Mutations in a minibinder against a PemK/MazF family toxin

The target is a type II toxin-antitoxin system PemK/MazF family toxin from the Bacteroidota/Chlorobiota group.

Target sequence: MRIGEIILIPFPFSELNKTKVRPAVVITETKDKYKDLVVSAISSVVPKNLSEREFVIESGNMNNLRVNSIVKTDRIVTVKRNEMIAELGKLTGKELQTFKSILTEMIR

Starting binder sequence: DEMIEEIERILNILAKKNSKDLQKSVKELKKAFERAKKKGGKEMLKELIPVLEKLIKTNPSEEAVKELKRLLRLFRIYLEEEEEEEQ

Backbone model:
Amino acid sequence: MRIGEIILIPFPFSELNKTKVRPAVVITETKDKYKDLVVSAISSVVPKNLSEREFVIESGNMNNLRVNSIVKTDRIVTVKRNEMIAELGKLTGKELQTFKSILTEMIR
Amino acid sequence: DEMIEEIERILNILAKKNSKDLQKSVKELKKAFERAKKKGGKEMLKELIPVLEKLIKTNPSEEAVKELKRLLRLFRIYLEEEEEEEQ
């Protein structure tokens, strides 16, 4: 998996004791034998005011999202590789540049 | 229906993959999906899961089995959600 790929995963960030299937953006893989997926959450709820660590992605053929969504770049989880449900697509070039920029600024 | 739309999108993605064995399996599954989606909800899923399990057992290729197992996981998650909503 490469940075900017969009996948469907069982994501545990819902309210207590429930796992729901959600899209996410791949950041990287773990460097161990498991090669688990480090991802940022995608939300279909687009707030009026985005944080500096959020950006909009437009639904379309490149990502197969149902609706325009936001990447919550700092909502990071590691998920087991064998729990990935589907590969939906990828960020556009401009979206990927934005994603990388936000990731870089977060760790400064 | 969000679930039906999501399944349809994923089947379309899989149908475009460069794997003859996966494309054949997805074609069979799409036929079952078109029949089953009229039932909706958990009844659709209960019809699709056995079809998908049968396709996996034919072992069409390592690549195809991998993708079909991912899809089976999705159907089982959705079935759990539908059964919870009935309570």

All structures and binding effects described here are computed predictions, and none is a laboratory measurement.

Mutant 1. If the starting binder is mutated by I13→V, it is predicted to bind the target less strongly. Binder I13, in helix 1, rests against target N64 and L88, whereas the valine mutant cannot be placed on the target with confidence. Valine is one carbon shorter, so the full reach of isoleucine may be needed here. The starting binder remains the current lead.

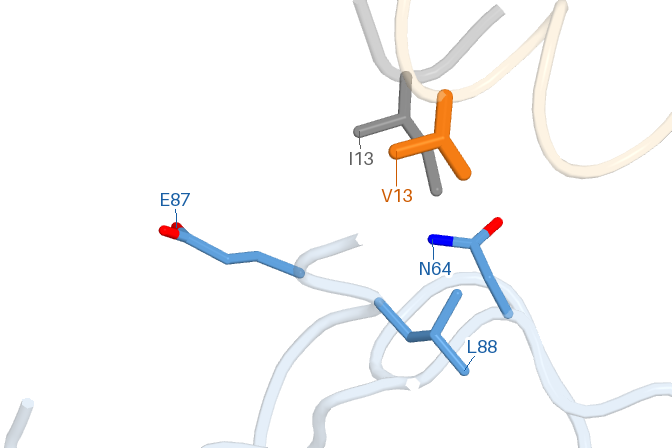
I13→V beside target N64, E87 and L88, with the old side chain in gray, the new one in orange and target residues in blue. Here and below, any dashes link polar atoms that lie close in one sampled model; the discussion ignores those that don't recur across predictions.

Mutant 2. One would expect the R70→G mutant to bind more tightly than the current lead. In helix 4, binder R70 lies against target I85 and forms a salt bridge with target E87; glycine only grazes target M84 and I85. Binder R73 gains a hydrogen bond to the target M84 backbone, while binder E84 loses its salt bridge to target K18. Removing the long side chain may let the helix settle more favorably. The mutation is kept.

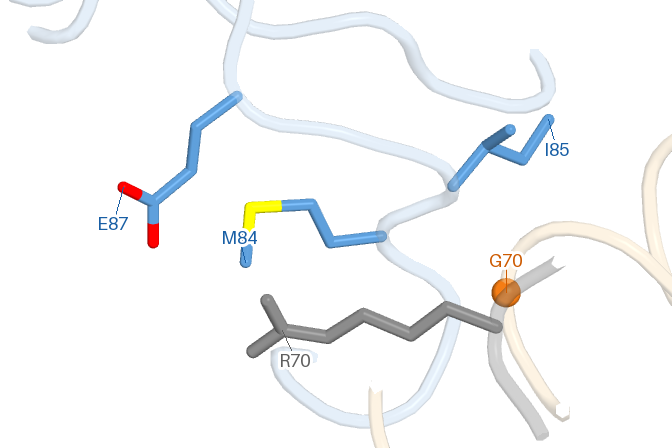
R70→G with target M84, I85 and E87.

Mutant 3. R9→Q + I77→T is expected to weaken binding greatly. In the current lead, binder R9 (helix 1) contacts target N64 and R66 and hydrogen-bonds to the N64 backbone, and binder I77 (helix 4) covers target P10 and V21. The mutant has no reliable binding mode. A threonine hydroxyl may suit that nonpolar patch poorly, but the effects of the two mutations cannot be separated. Both are dropped.

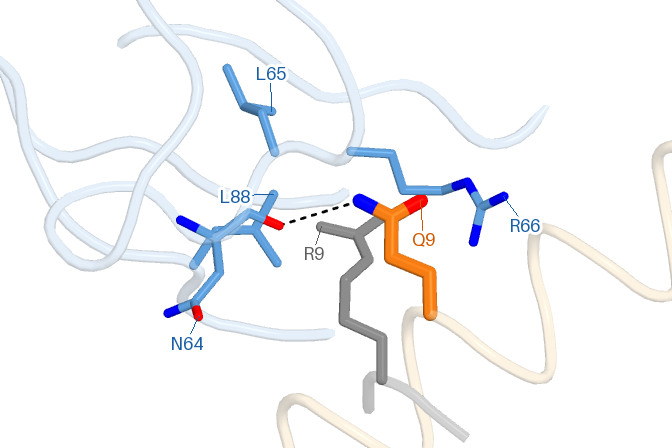
R9→Q with target N64, L65, R66 and L88.

Mutant 4. In the predictions, R73→F appears to compromise binding severely. Binder R73, in helix 4, lies along target E83 and hydrogen-bonds to the backbone of target N82 and M84. A phenyl ring can neither donate hydrogen bonds nor complement the nearby acid, which may explain why no trustworthy complex emerges. Arginine stays.

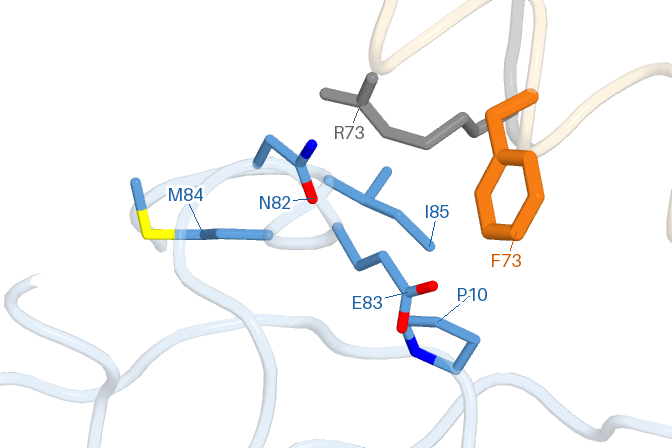
R73→F with target P10, N82, E83, M84 and I85.

Mutant 5. The L74→W mutant, set against the current lead, is a much weaker binder in the model. Binder L74, also in helix 4, makes hydrophobic contact with target V21 and I85. With tryptophan the binder's placement becomes uncertain, plausibly because the rigid indole is too large for a space that fits leucine. The current lead is unchanged.

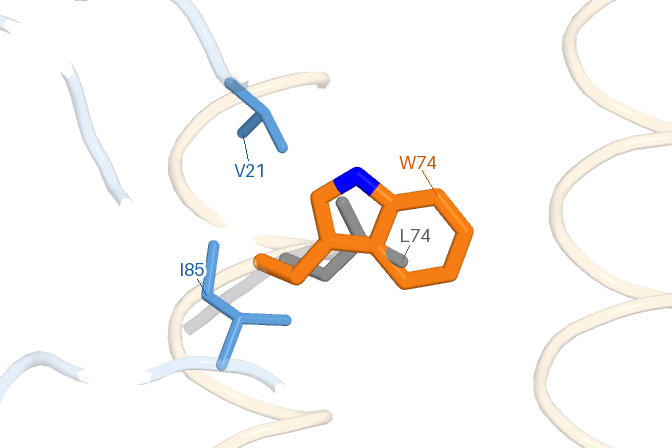
L74→W, laid onto the earlier design's pose, with target V21 and I85.

Mutant 6. R9→T, compared with the current lead, is predicted to enhance affinity. Binder T9 still touches target N64 but gives up arginine's backbone hydrogen bond and its contact with target R66. Elsewhere, binder E84 regains its salt bridge to target K18, and binder I10 leaves target L8. Removing a positive charge beside target R66 may help, although glutamine also removes it in mutant 3, where I77→T could mask any benefit. R9→T is carried forward.

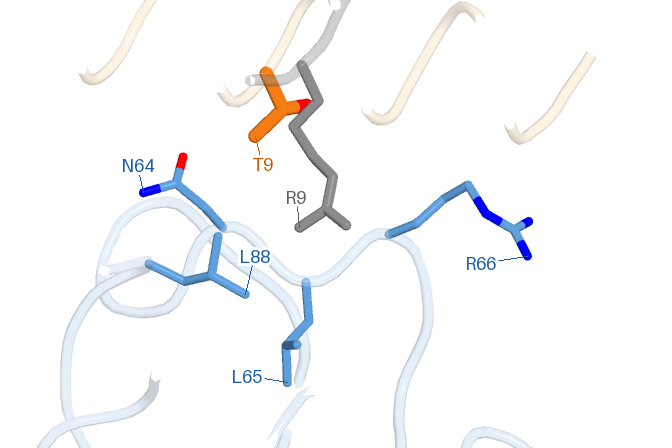
R9→T with target N64, L65, R66 and L88.

Mutant 7. If the binder is mutated by E2→Y + G70→Y + R73→H, it is expected to bind far less strongly. The mutations remove the salt bridge from binder E2 (helix 1) to target R66, put a ring where binder G70 skims target M84 and I85, and shorten the side chain that hydrogen-bonds to the target backbone, here at N82 and E83. No dependable binding mode results, and any of the three could be responsible. None is kept.

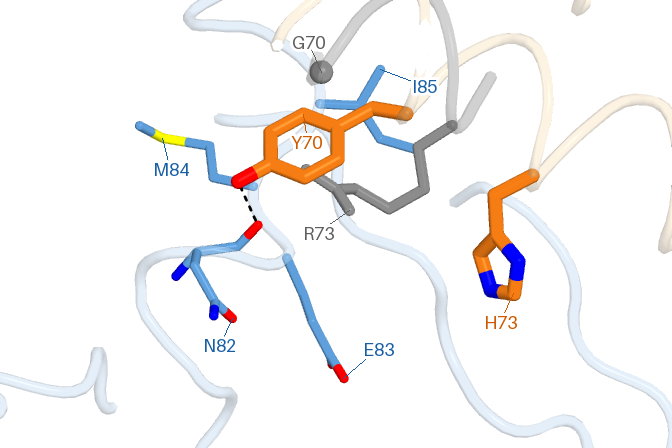
R73→H and G70→Y with target N82, E83, M84 and I85.

Mutant 8. One would expect V26→A + E81→N + E85→A to give tighter binding than the current lead. Binder positions 26 (helix 2) and 85 (helix 4) make no lasting target contact before or after. Binder E81, in helix 4, only brushes target K20, whereas asparagine lies against target K18 and hydrogen-bonds to the target T19 backbone. Binder I77 also reaches target T19. Binder E5 trades its salt bridge with target R66 for packing, and binder E84 loses its bridge to target K18. The new backbone bond is a plausible source of the gain, but it is not tested alone. All three mutations are adopted.

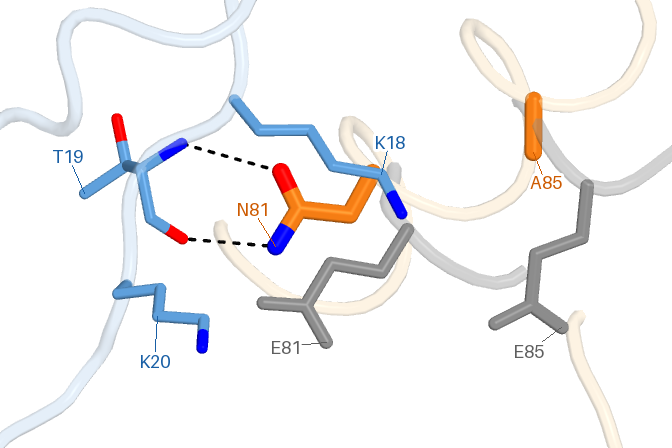
E81→N and E85→A with target K18, T19 and K20.

Mutant 9. K17→A + E84→K is expected to leave binding about as it is. Binder K17, in a loop, loses its salt bridge with target E87. Binder position 84, in helix 4, goes from resting on target N17 to hydrogen-bonding with its backbone, and binder E5 recovers its salt bridge to target R66. These changes may offset one another, or each may matter little. Neither mutation is retained.

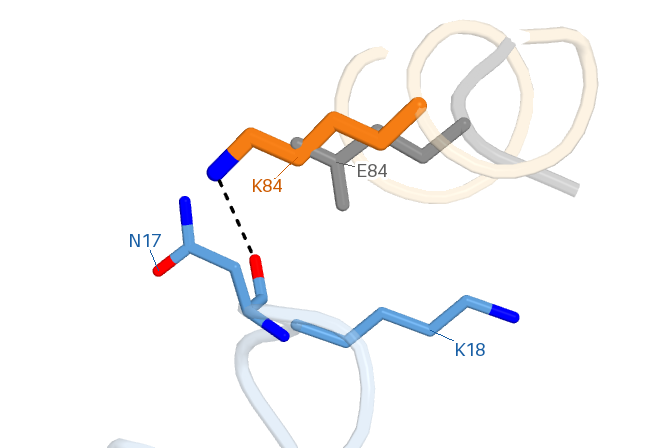
E84→K with target N17 and K18.

Mutant 10. By the calculations, E6→Q appears to boost binding. Binder E6, in helix 1, lies against target L8; glutamine instead contacts target V21 and hydrogen-bonds to its backbone. Binder E5 also forms its salt bridge with target R66. The amide can donate a hydrogen bond, unlike a carboxylate, and is probably easier to bury beside nonpolar residues. This mutant becomes the current lead.

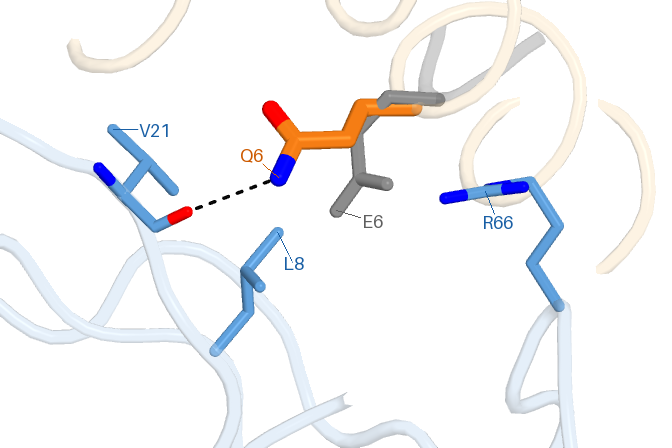
E6→Q with target L8, V21 and R66.

Mutant 11. The R73→T mutant is a weaker predicted binder than the current lead. Binder T73 touches target I85, but the hydrogen bonds to the target N82 and M84 backbone disappear, as does the contact with target E83. A contact gained between binder T9 and target N64 does not compensate. Together with mutant 4, this suggests that the site needs a long hydrogen-bond donor. The mutation is dropped.

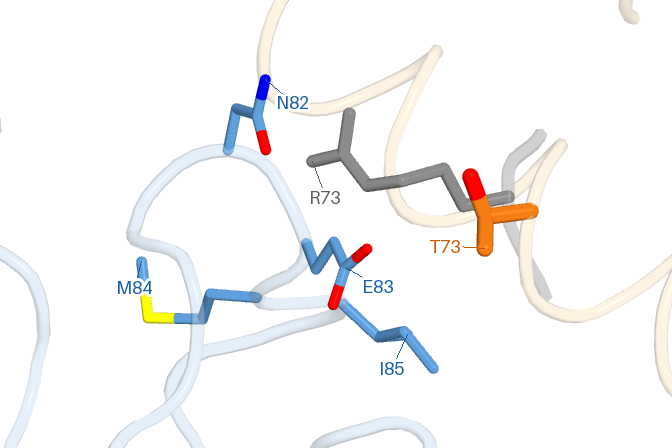
R73→T with target N82, E83, M84 and I85.

Mutant 12. I13→F + R73→N + L74→F is predicted to reduce affinity sharply, with no credible placement on the target. Rings replace binder I13, against target N64 and L88, and binder L74, against target V21 and I85. Asparagine at binder position 73 is probably too short to reach the backbone that arginine binds. Each position has already proved sensitive alone, so the loss cannot be assigned to one. The current lead stands.

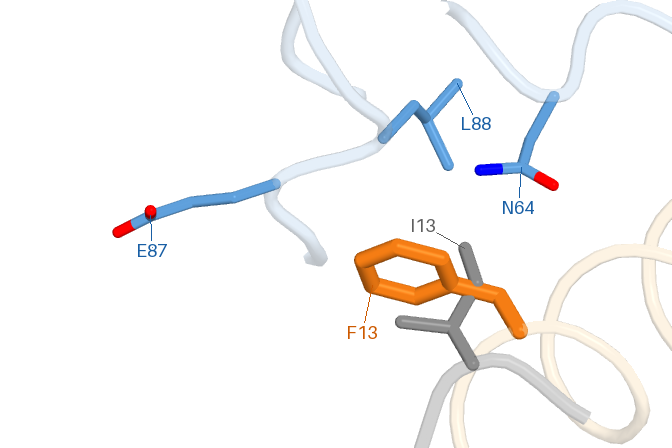
I13→F with target N64, E87 and L88.

Mutant 13. If the binder is mutated by E28→K + E84→A, it is predicted to bind more strongly. Binder position 28, in helix 2, stays clear of the target, and binder A84 only grazes target N17, on which the glutamate rests. The contacts do not explain the gain. Alanine's preference for helices or the binder's less negative charge might contribute. Both mutations are carried forward.

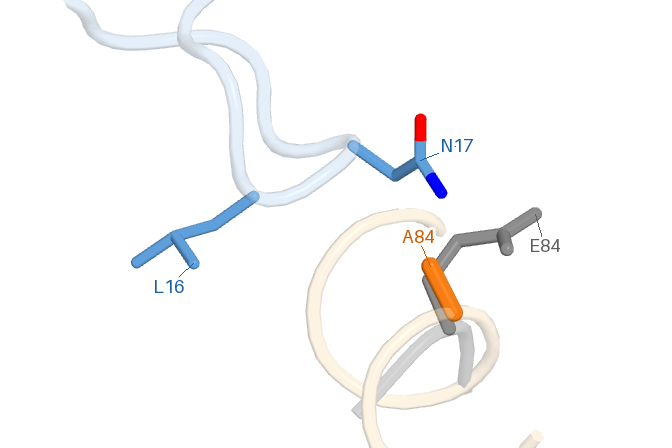
E84→A with target L16 and N17.

Mutant 14. One would expect the E2→R mutant to bind more weakly than the current lead. Binder E2 now forms a salt bridge with target R22, whereas arginine loses that bridge and lies against the like-charged target R66. Binder Q6 also loses its hydrogen bond to the target V21 backbone and touches target L8. This basic part of the target seems to prefer an acidic partner. Glutamate is retained.

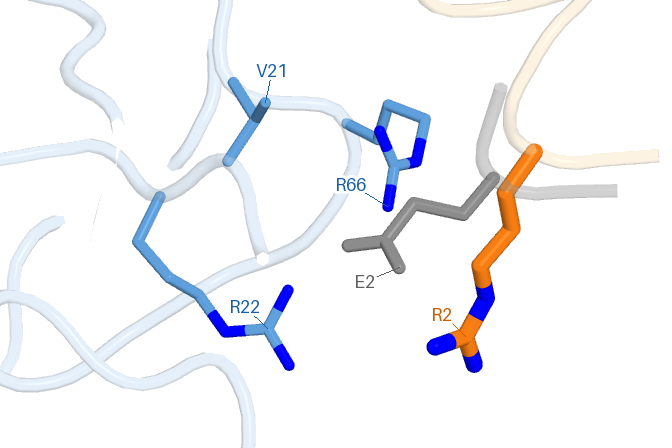
E2→R with target V21, R22 and R66.

Mutant 15. I4→Y + I10→V, both in helix 1, is expected to leave binding essentially unchanged. Binder position 4 has no persistent target contact with either side chain, and binder V10 sits against target A86 as isoleucine does. The shorter side chain seems sufficient here, in contrast to binder position 13. Neither mutation is adopted.

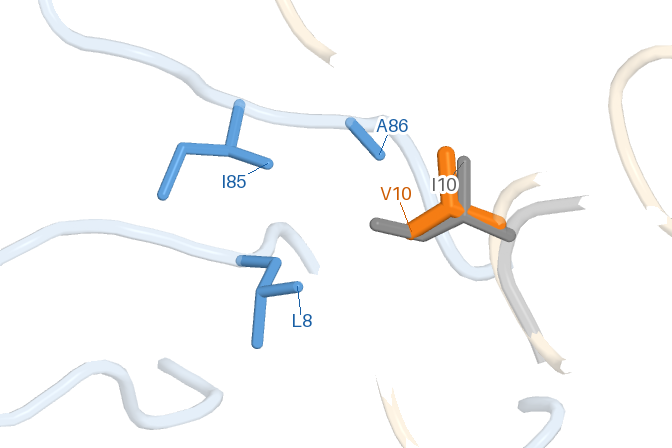
I10→V with target L8, I85 and A86.

Mutant 16. In the model, E2→D + G70→E + R73→I appears to compromise binding heavily. Binder D2 preserves the salt bridge to target R22. Binder E70 and I73 both lie against target I85, and binder Q6 touches target L8, but the hydrogen bonds to the target N82 and M84 backbone are gone. Their loss probably contributes, as in mutant 11, and restoring bulk at binder position 70 may add to the cost. All three are discarded.

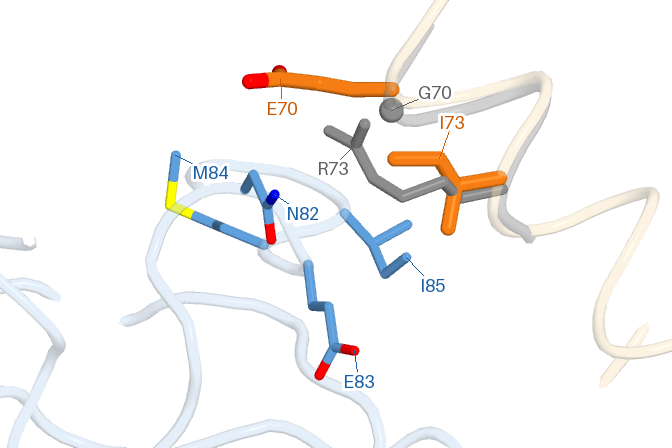
R73→I and G70→E with target N82, E83, M84 and I85.

Mutant 17. The E80→K mutant, set against the current lead, is an about equivalent binder by prediction. Although binder position 80 belongs to helix 4, neither side chain engages the target consistently, which probably explains why reversing the charge matters so little. The mutation is not kept.

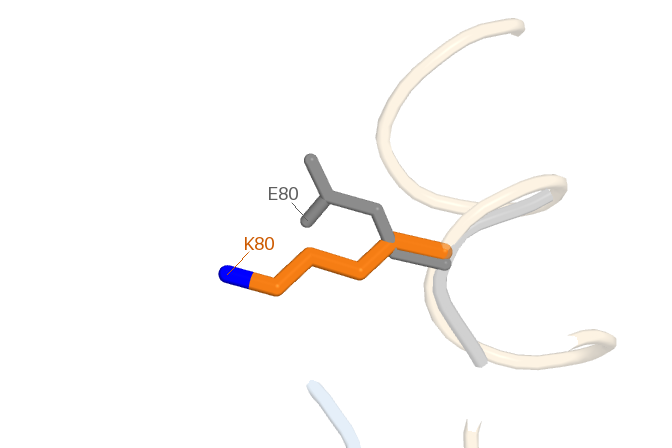
E80→K, with no target residue close enough to be drawn.

Mutant 18. I77→V is predicted to preserve affinity for the target. Binder V77 keeps the contacts with target T19 and V21 but no longer reaches target P10, while binder Y78 comes to rest on target V21. A smaller nonpolar side chain thus seems tolerated, perhaps with help from its neighbor. The current lead keeps isoleucine.

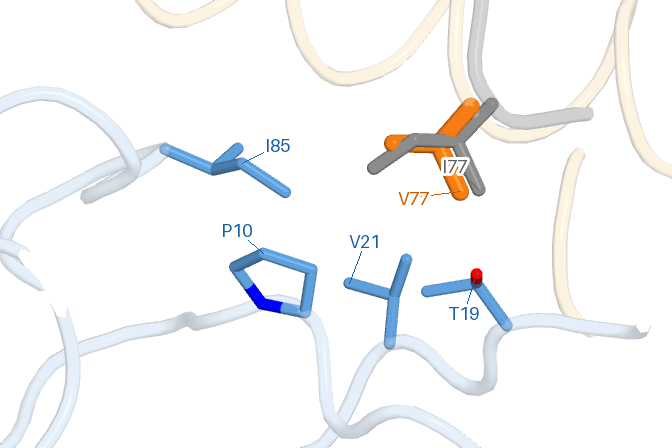
I77→V with target P10, T19, V21 and I85.

The best design overall is mutant 13, which carries E6→Q + R9→T + V26→A + E28→K + R70→G + E81→N + E84→A + E85→A. It is predicted to bind far better than the starting binder, and its interface is modelled with confidence.

Final binder sequence: DEMIEQIETILNILAKKNSKDLQKSAKKLKKAFERAKKKGGKEMLKELIPVLEKLIKTNPSEEAVKELKGLLRLFRIYLENEEAAEQ

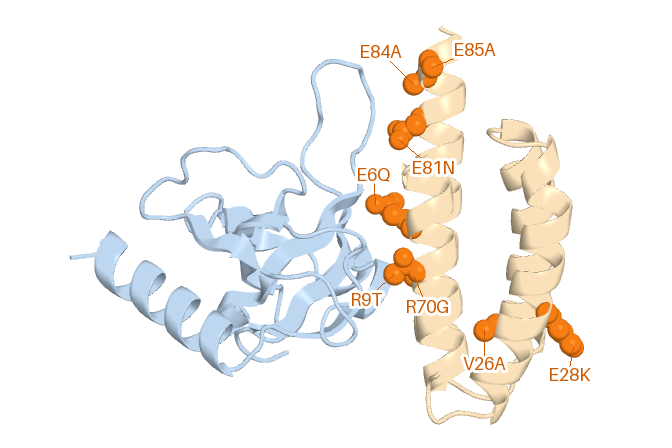
The final complex, with the target in pale blue, the binder in pale orange and side chains that differ from the start as orange spheres.

Against this target, the predictions favor medium-sized aliphatic side chains on helices 1 and 4: binder I13 against target N64 and L88, binder L74 against target V21 and I85, binder I77 against target P10, T19 and V21, and binder I10 against target A86. Valine appears tolerated at binder positions 10 and 77, but is disfavored at 13.

They also favor hydrogen bonds to the target backbone: binder R73 to target N82 and M84, binder Q6 to target V21 and, with less direct evidence, binder N81 to target T19. Acidic binder residues E2 and E5 complement target R22 and R66, while glycine at binder position 70 and threonine at 9 are preferred to arginine.

The changes to avoid, by these predictions, are replacing binder R73, placing a large ring at binder position 74 and putting a positive charge at binder position 2. Bulk at binder positions 13 and 70 and a polar residue at 77 are also suspect, although these are tested only alongside other mutations.